# Recognition of an actinomycete exonuclease domain-containing protein by a minibinder

The starting design was a 70-residue minibinder that met its target, an exonuclease domain-containing protein from Actinomycetes, with two helices and the loop between them. All structures and binding effects described here were computed, and none was measured.

Starting binder: PLTPEERARKRNEPLDRLMAEFYGIIKKGPAKPDPEFEGKTDEELLAIYHRPQAELEVAVDARLDALSAQ

Target, possibly a single domain of the protein: MHWAHAMLQPGVACVLDVETTGLGPTDRVIEVAAVDAHDGSVLIDTLVHPGPDVAIPAGATRVHGITNSMVAGARPWSAVLPEVLAAVGGRTLLAYNSDFDRRMTVGHARALGVDPGRLHSVQAWQCLMKRRSMWLGTTTRIRLGGRHRALGDAVAARDLLLSLRERPAHTLPAQQPNRKPTE

Backbone model:
């Protein structure tokens, strides 16, 4: 409750999401979006070329709908990353499972020999998934009911942030621990 | 005998579905509550993912090898 109000103050935070070629250290960012936490304005929303000799496997496309043809003309992470850094500024970086977004953005930068800037700092990030679980009093990973693309997922994660201003679900009879939000 | 392209397609379908499943679990959480995933770190979840993927790869390759031997 208090934490969410702080994050929602003007200039304090953004909500960021990436889509990638996969889950591992050799996978690459192919889309990035961030919205201002206070007013939801789009700070950045762009496709990213994964790099030469890197393809998007069908398994990833099943999730986010991004194909190799869609990214063929996209700018590389080396060009996009400075724009991400400028757009987010000094804001706290909120993401749903932020360790994933941090690993992918920093790993891609390092593979290209590009300075990840403050994205490298664990302290620059806070995780909306962990905050939601703390808010509910559970260790369960709870499904973000987002969309397929980075902007849609960033907006869904910001909608979650807005909901964390309210009383936790475990203070409401209908929201007891045995009831999952995925219903 | 299967062509290289046919073998790749048949080998990749179940792996692609598994990847898509864990992509969602890692990024967004499981579609259904699952006690196996409770309290797990991303590393622990990736270990679960890699175990069935490796087993699936072995089983798919064995199946394709058997078909080629006929």
């Amino acid at each position: 409750m208090h934490w969410a109000h702080a994050m929602l103050q003007p200039g304090v935070a953004c909500v960021l999401d990436v889509e990638t070629t996969g889950l591992g250290p050799t996978d690459r960012v192919i889309e990035v979006a961030a919205v201002d936490a206070h007013d939801g304005s789009v700070l950045i929303d762009t496709l990213v070329h994964p790099g030469p000799d890197v393809a998007i496997p069908a398994g990833a496309t099943r999730v986010h709908g991004i194909t190799n043809s869609m990214v063929a003309g996209a700018r590389p992470w080396s060009a996009v990353l400075p724009e991400v850094l400028a757009a987010v500024g000094g804001r706290t970086l909120l993401a749903y499972n932020s360790d994933f977004d941090r690993r992918m953005t920093v790993g891609h930068a390092r593979a290209l020999g590009v300075d990840p800037g403050r994205l490298h700092s664990v302290q620059a990030w806070q995780c909306l998934m962990k905050r939601r679980s703390m808010w509910l009093g559970t260790t369960t990973r709870i499904r973000l009911g987002g969309r397929h693309r980075a902007l849609g997922d960033a907006v869904a994660a910001r909608d979650l942030l807005l909901s964390l201003r309210e009383r936790p679900a475990h203070t409401l009879p209908a929201q007891q621990p045995n009831r999952k939000p995925t219903e | 005998p299967l062509t290289p392209e046919e073998r790749a397609r048949k080998r990749n379908e179940p792996l692609d579905r598994l990847m898509a499943e864990f992509y969602g679990i890692i990024k967004k959480g499981p579609a259904k509550p699952d006690p196996e995933f409770e309290g797990k770190t991303d590393e622990e979840l990736l270990a679960i993912y890699h175990r069935p993927q490796a087993e699936l790869e072995v089983a798919v390759d064995a199946r394709l090898d058997a078909l080629s031997a006929q």

The binder's first helix laid D16, M19 and A20 against the target stretch from P57 to R62. Further along, binder Y23 and K27 reached target residues 17 to 20, which include the acids D17 and E19. Binder I26 rested on target L23, and K28 ended the helix beside target L144, R147 and D153. The binder's loop then ran along target T140, R141 and R143, and its second helix added contacts through D42, L45 and L46. Each design below was made from, and compared with, the best one so far, called the template.

1. The edit M19→Q, in the first helix, was predicted to be tolerated. Methionine had lain against target P57, G59 and A60, and glutamine kept P57 and G59. A polar, unbranched chain of similar length apparently served about as well, but with no advantage it was not adopted.

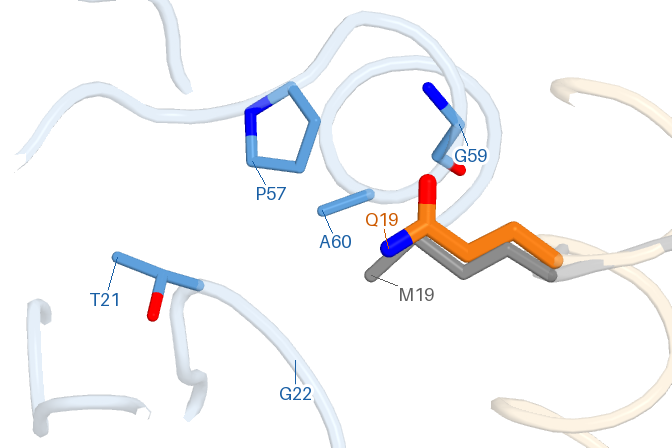
M19→Q near target P57, G59 and A60, with the old side chain gray, the new one orange and target residues blue. Here and below, any dashes link polar atoms that lie close in one sampled model; the discussion ignores those that don't recur across predictions.

2. With E38→D in the binder's loop, predicted binding was stronger. Glutamate had touched and hydrogen-bonded to target T140. Aspartate lay against both T139 and T140 and bonded to the backbone of target R141. The charge was the same, so the shorter side chain probably placed its carboxylate better against this target loop. This design became the template.

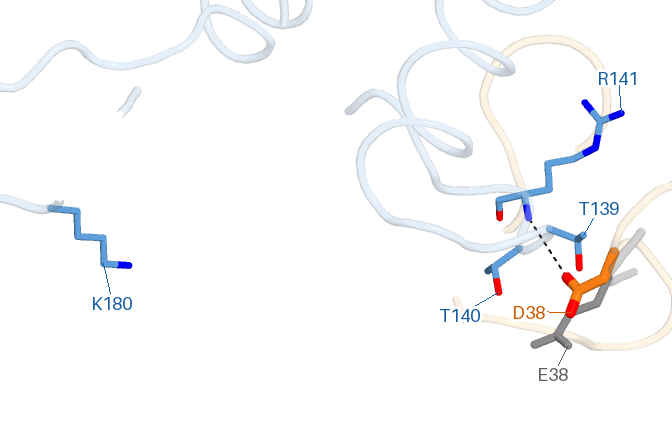
E38→D beside target T139, T140 and R141.

3. Y23→S, in the first helix, was predicted to be severely damaging. Tyrosine had set its ring against target L23, V63 and H64 while hydrogen-bonding to target E19 and the backbone of T20. The variant could not be placed reliably on the target. Serine retains a hydroxyl, but presumably lacked both the reach for those bonds and the bulk to fill the site.

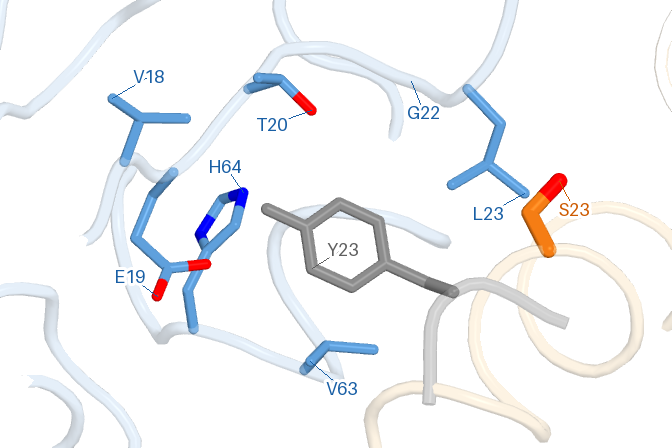
Y23→S overlaid on the template's pose, among target E19, T20, L23, V63 and H64.

4. The design carrying M19→V was far inferior by the score. Methionine had covered target G59 and A60 in this template, whereas valine reached only G59, and binder D16 lost its hydrogen bond to the G59 backbone. These changes were modest for so large a penalty. Valine branches at the β-carbon, next to the backbone, and may have suited both the helix and this close approach poorly.

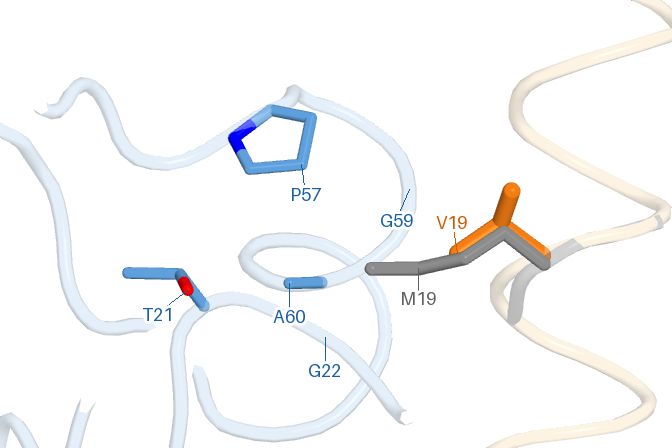
M19→V facing target P57, G59 and A60.

5. The predicted effect of G29→D, just past the first helix, was strongly negative. The glycine backbone had hydrogen-bonded to target R143, and no dependable pose emerged with aspartate. An acid might seem a natural partner for arginine, but glycine permits turns and close approaches that other residues resist, and the loop probably relied on that freedom.

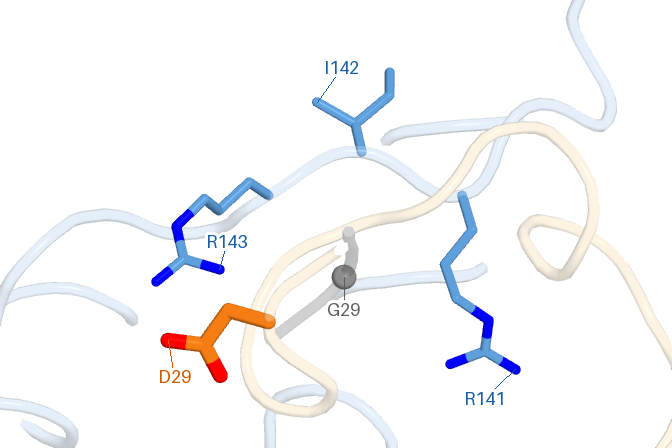
G29→D overlaid on the template's pose, beside target R141, I142 and R143.

6. Predicted binding was much weaker after K28→V, at the end of the first helix. Lysine had formed a salt bridge with target D153, a hydrogen bond to the backbone of R147, and a backbone-to-backbone bond with L144. The variant's placement was too uncertain to show which loss mattered. One possibility is that the branched valine disturbed the local backbone.

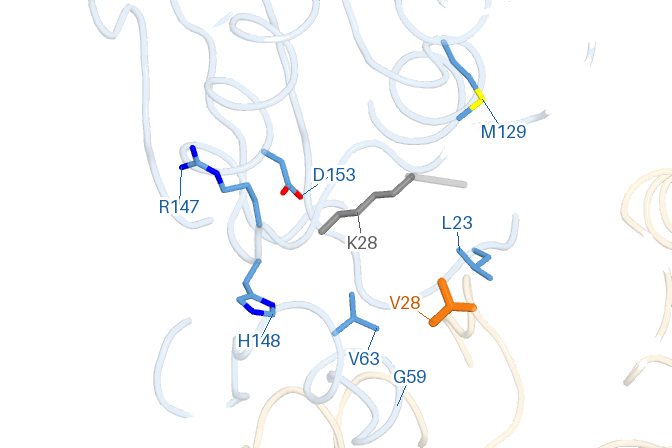
K28→V overlaid on the template's pose, with target M129, R147, H148 and D153.

7. I26→E, in the first helix, gave a design that was far inferior by the score. Isoleucine had leaned on target L23 while its backbone bonded to target N97 and R141. No trustworthy arrangement was found for the variant. A likely cause was the cost of pressing a charged group, which prefers water, against a hydrophobic patch.

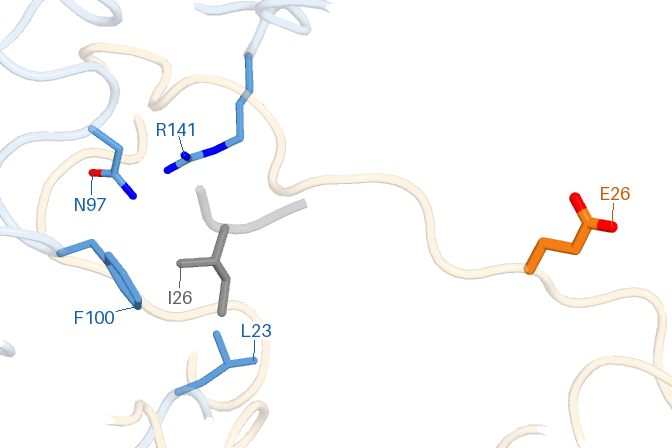
I26→E overlaid on the template's pose, near target L23, N97, F100 and R141.

8. The charge reversal R17→E, in the first helix, left predicted binding about the same. The binder's arginine had stood close to the like charge of target R62, and glutamate made a salt bridge with it instead. Ion pairs open to water often contribute little, which may explain why the better charge match brought no gain. The template kept its arginine.

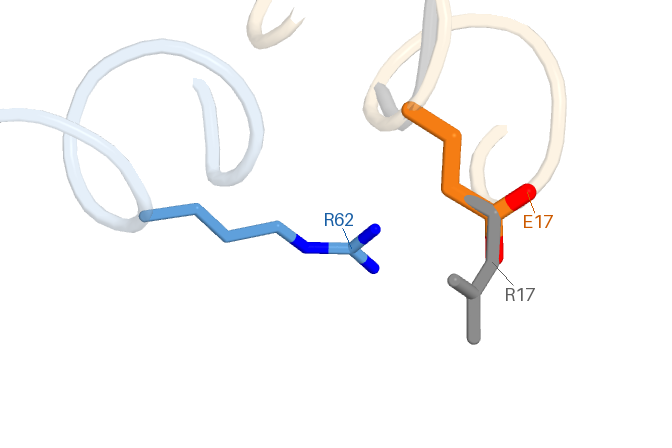
R17→E opposite target R62.

9. The loop edit G29→E was predicted to be highly damaging. As with aspartate, a backbone hydrogen bond to target R143 gave way to a complex that could not be modelled with confidence. Lengthening the acid did not help, which suggested that reach was not the difficulty.

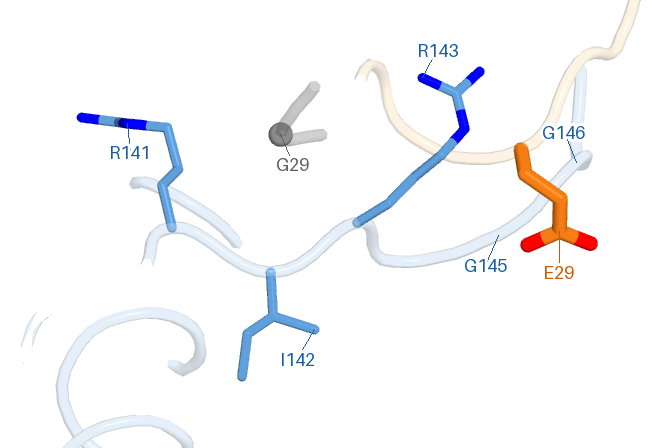
G29→E overlaid on the template's pose, along target R141, R143, G145 and G146.

10. G24→L, in the binder's first helix, had a positive predicted effect. Glycine had only grazed target R143. Leucine settled against target V63, and binder P33 gained a contact with target T140. The new side chain plausibly extended the hydrophobic surface beside binder Y23, and leucine also favors a helix more than glycine does. The edit joined D38 in the template.

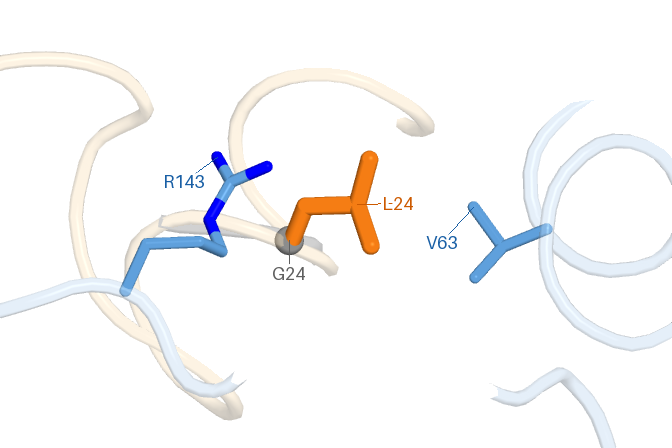
G24→L with target V63 and R143.

11. The design with K28→S was level with the template by the score. Serine gave up the salt bridge to target D153 and the bond to R147, but preserved the backbone pairing with L144, while binder M19 picked up target P57. The lysine's charge thus appeared dispensable here. Valine's earlier penalty may have reflected its shape, although it was tried on a different template. Lysine was retained.

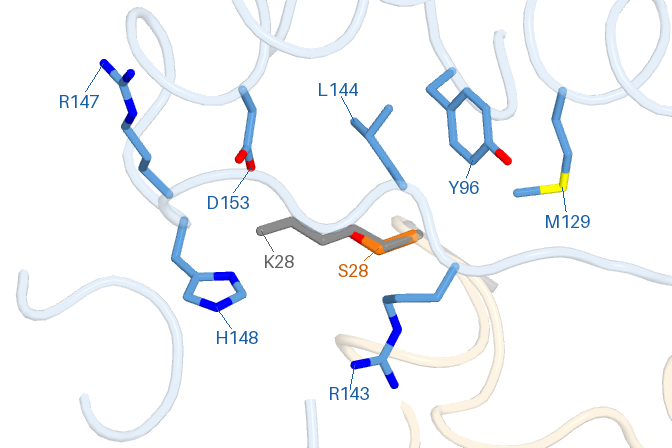
K28→S near target L144, R147 and D153.

12. After P30→E in the loop, predicted binding was weaker. Proline had rested on target R141, whereas glutamate only brushed R141 and R143. The hydrogen bonds from binder K28 to target R147 and from binder G29 to target R143 disappeared, as did the contact of binder P33 with T140. New contacts, including a salt bridge from K28 to target E19, did not compensate. The rigid proline had probably helped hold the loop in register.

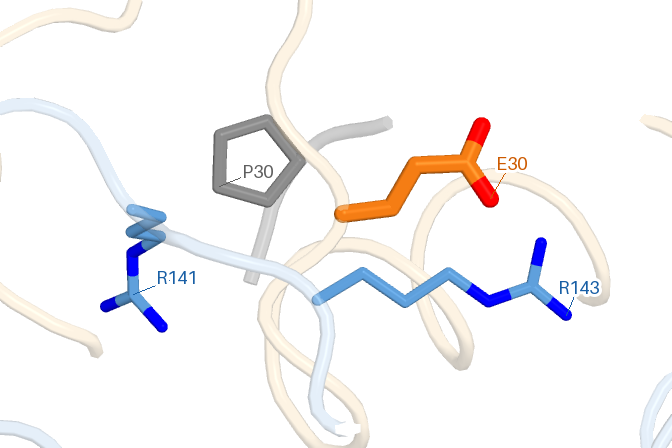
P30→E beside target R141 and R143.

13. M19→Q, now made on the template containing L24 and D38, had a neutral predicted effect. Glutamine kept target G59 but not A60, and binder D16 lost its bond to the G59 backbone. Valine had shown these same losses with a large penalty, which pointed toward side-chain shape as the difference. Methionine stayed in place.

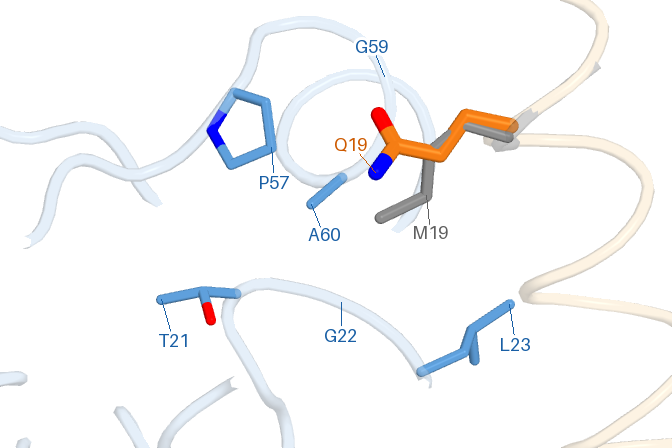
M19→Q near target L23, P57, G59 and A60.

14. P52→R, in the second helix, was predicted to be advantageous. Neither residue made a lasting contact with the target. Small shifts appeared elsewhere: the backbone of binder I26 gained a bond to target R141 as that of F37 lost one, and binder M19 traded target A60 for P57. The contacts did not explain the gain, though removing a proline may have steadied the helix. This design became the template.

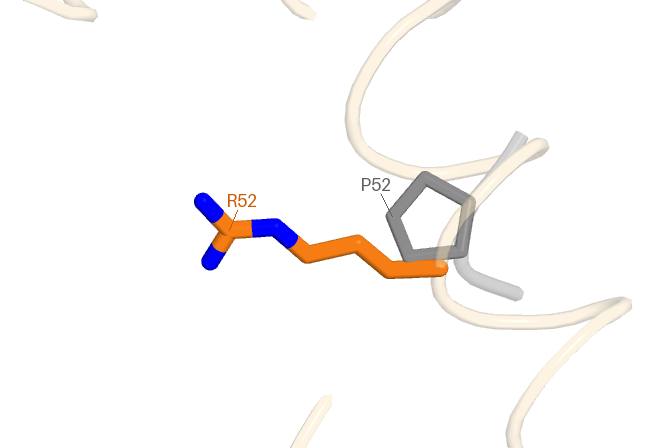
P52→R, with no target residue near enough to be drawn.

15. K28→S, repeated with R52 present, was predicted to be tolerated. The links to target R147 and D153 again vanished while the backbone bond to L144 survived, and binder L24 gained a contact with target R143. This supported the view that the main chain mattered more than the charge at this position. The template was unchanged.

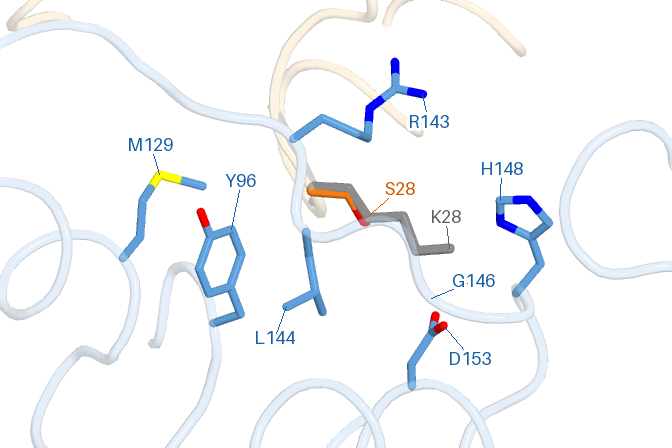
K28→S among target R143, L144, H148 and D153.

16. The design bearing I25→Y, in the first helix, was inferior by the score. Isoleucine had scarcely reached target R141, and tyrosine lay against it. Binder D42 gained a salt bridge to that arginine, but D38 lost its bond to the R141 backbone, and binder I26 and P33 parted from target F100 and T140, respectively. The larger ring seemed to win its contact at the expense of others nearby.

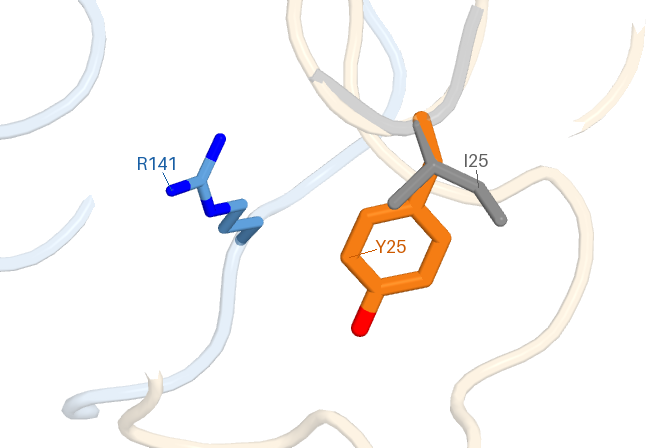
I25→Y next to target R141.

17. G29→Q made predicted binding much weaker. Glutamine hardly met target R143, to which the glycine backbone had bonded. Binder I26, P30 and D38 all lost interactions with target R141, although D42 gained one. Since a neutral side chain fared badly as the acids had, the position most likely required the small size or backbone freedom of glycine.

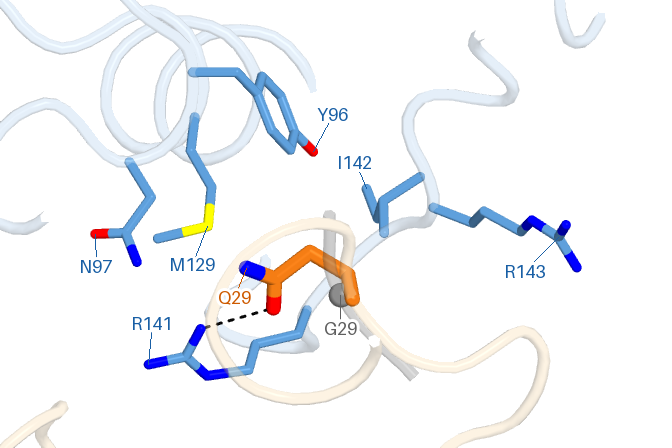
G29→Q with target N97, R141, I142 and R143.

18. The predicted effect of M19→T was negative. Threonine held target G59 but lost P57. Binder I26 and D38 lost hydrogen bonds to target R141, and fresh contacts from the second helix did not make up the difference. Threonine is short and β-branched like valine, so the series suggested a preference for a longer, unbranched side chain. The edit was not kept.

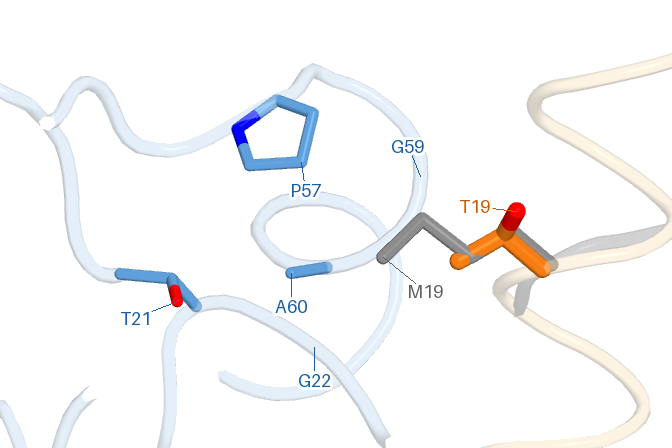
M19→T facing target P57, G59 and A60.

The best design overall was design 14, which combined E38→D, G24→L and P52→R. It was far superior to the starting design by the score, and its interface was predicted with confidence.

Final binder: PLTPEERARKRNEPLDRLMAEFYLIIKKGPAKPDPEFDGKTDEELLAIYHRRQAELEVAVDARLDALSAQ

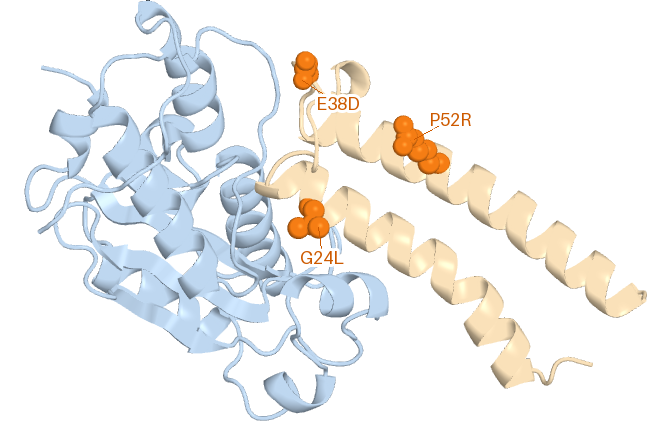
The whole final complex, with the target pale blue, the binder pale orange and the side chains that differ from the start as orange spheres.

The predictions favored an interface centered on the end of the binder's first helix and the loop after it. Position 23 called for tyrosine, which joined packing against target L23, V63 and H64 to hydrogen bonds with target E19 and T20. Hydrophobic side chains were preferred at binder positions 24 and 26, facing target V63, L23 and F100. Binder K27 paired with target D17 and E19, and binder D42 with target R103, but neither was edited, so their importance remained untested. In the binder's loop, the favored residues were glycine at 29, proline at 30 and aspartate at 38, all fitted against the target stretch from T139 to R143. Away from the interface, arginine was preferred to proline at binder position 52.

The predictions allowed some latitude elsewhere in the binder: methionine or glutamine at 19, lysine or serine at 28, and either charge at 17. They weighed against β-branched residues at 19, valine at 28, serine at 23, a bulky ring at 25, an acid at 26 or 30, and every replacement tried for G29. A new salt bridge or packing contact was not enough in itself, and the favored designs preserved the close fit of the binder's loop around target R141.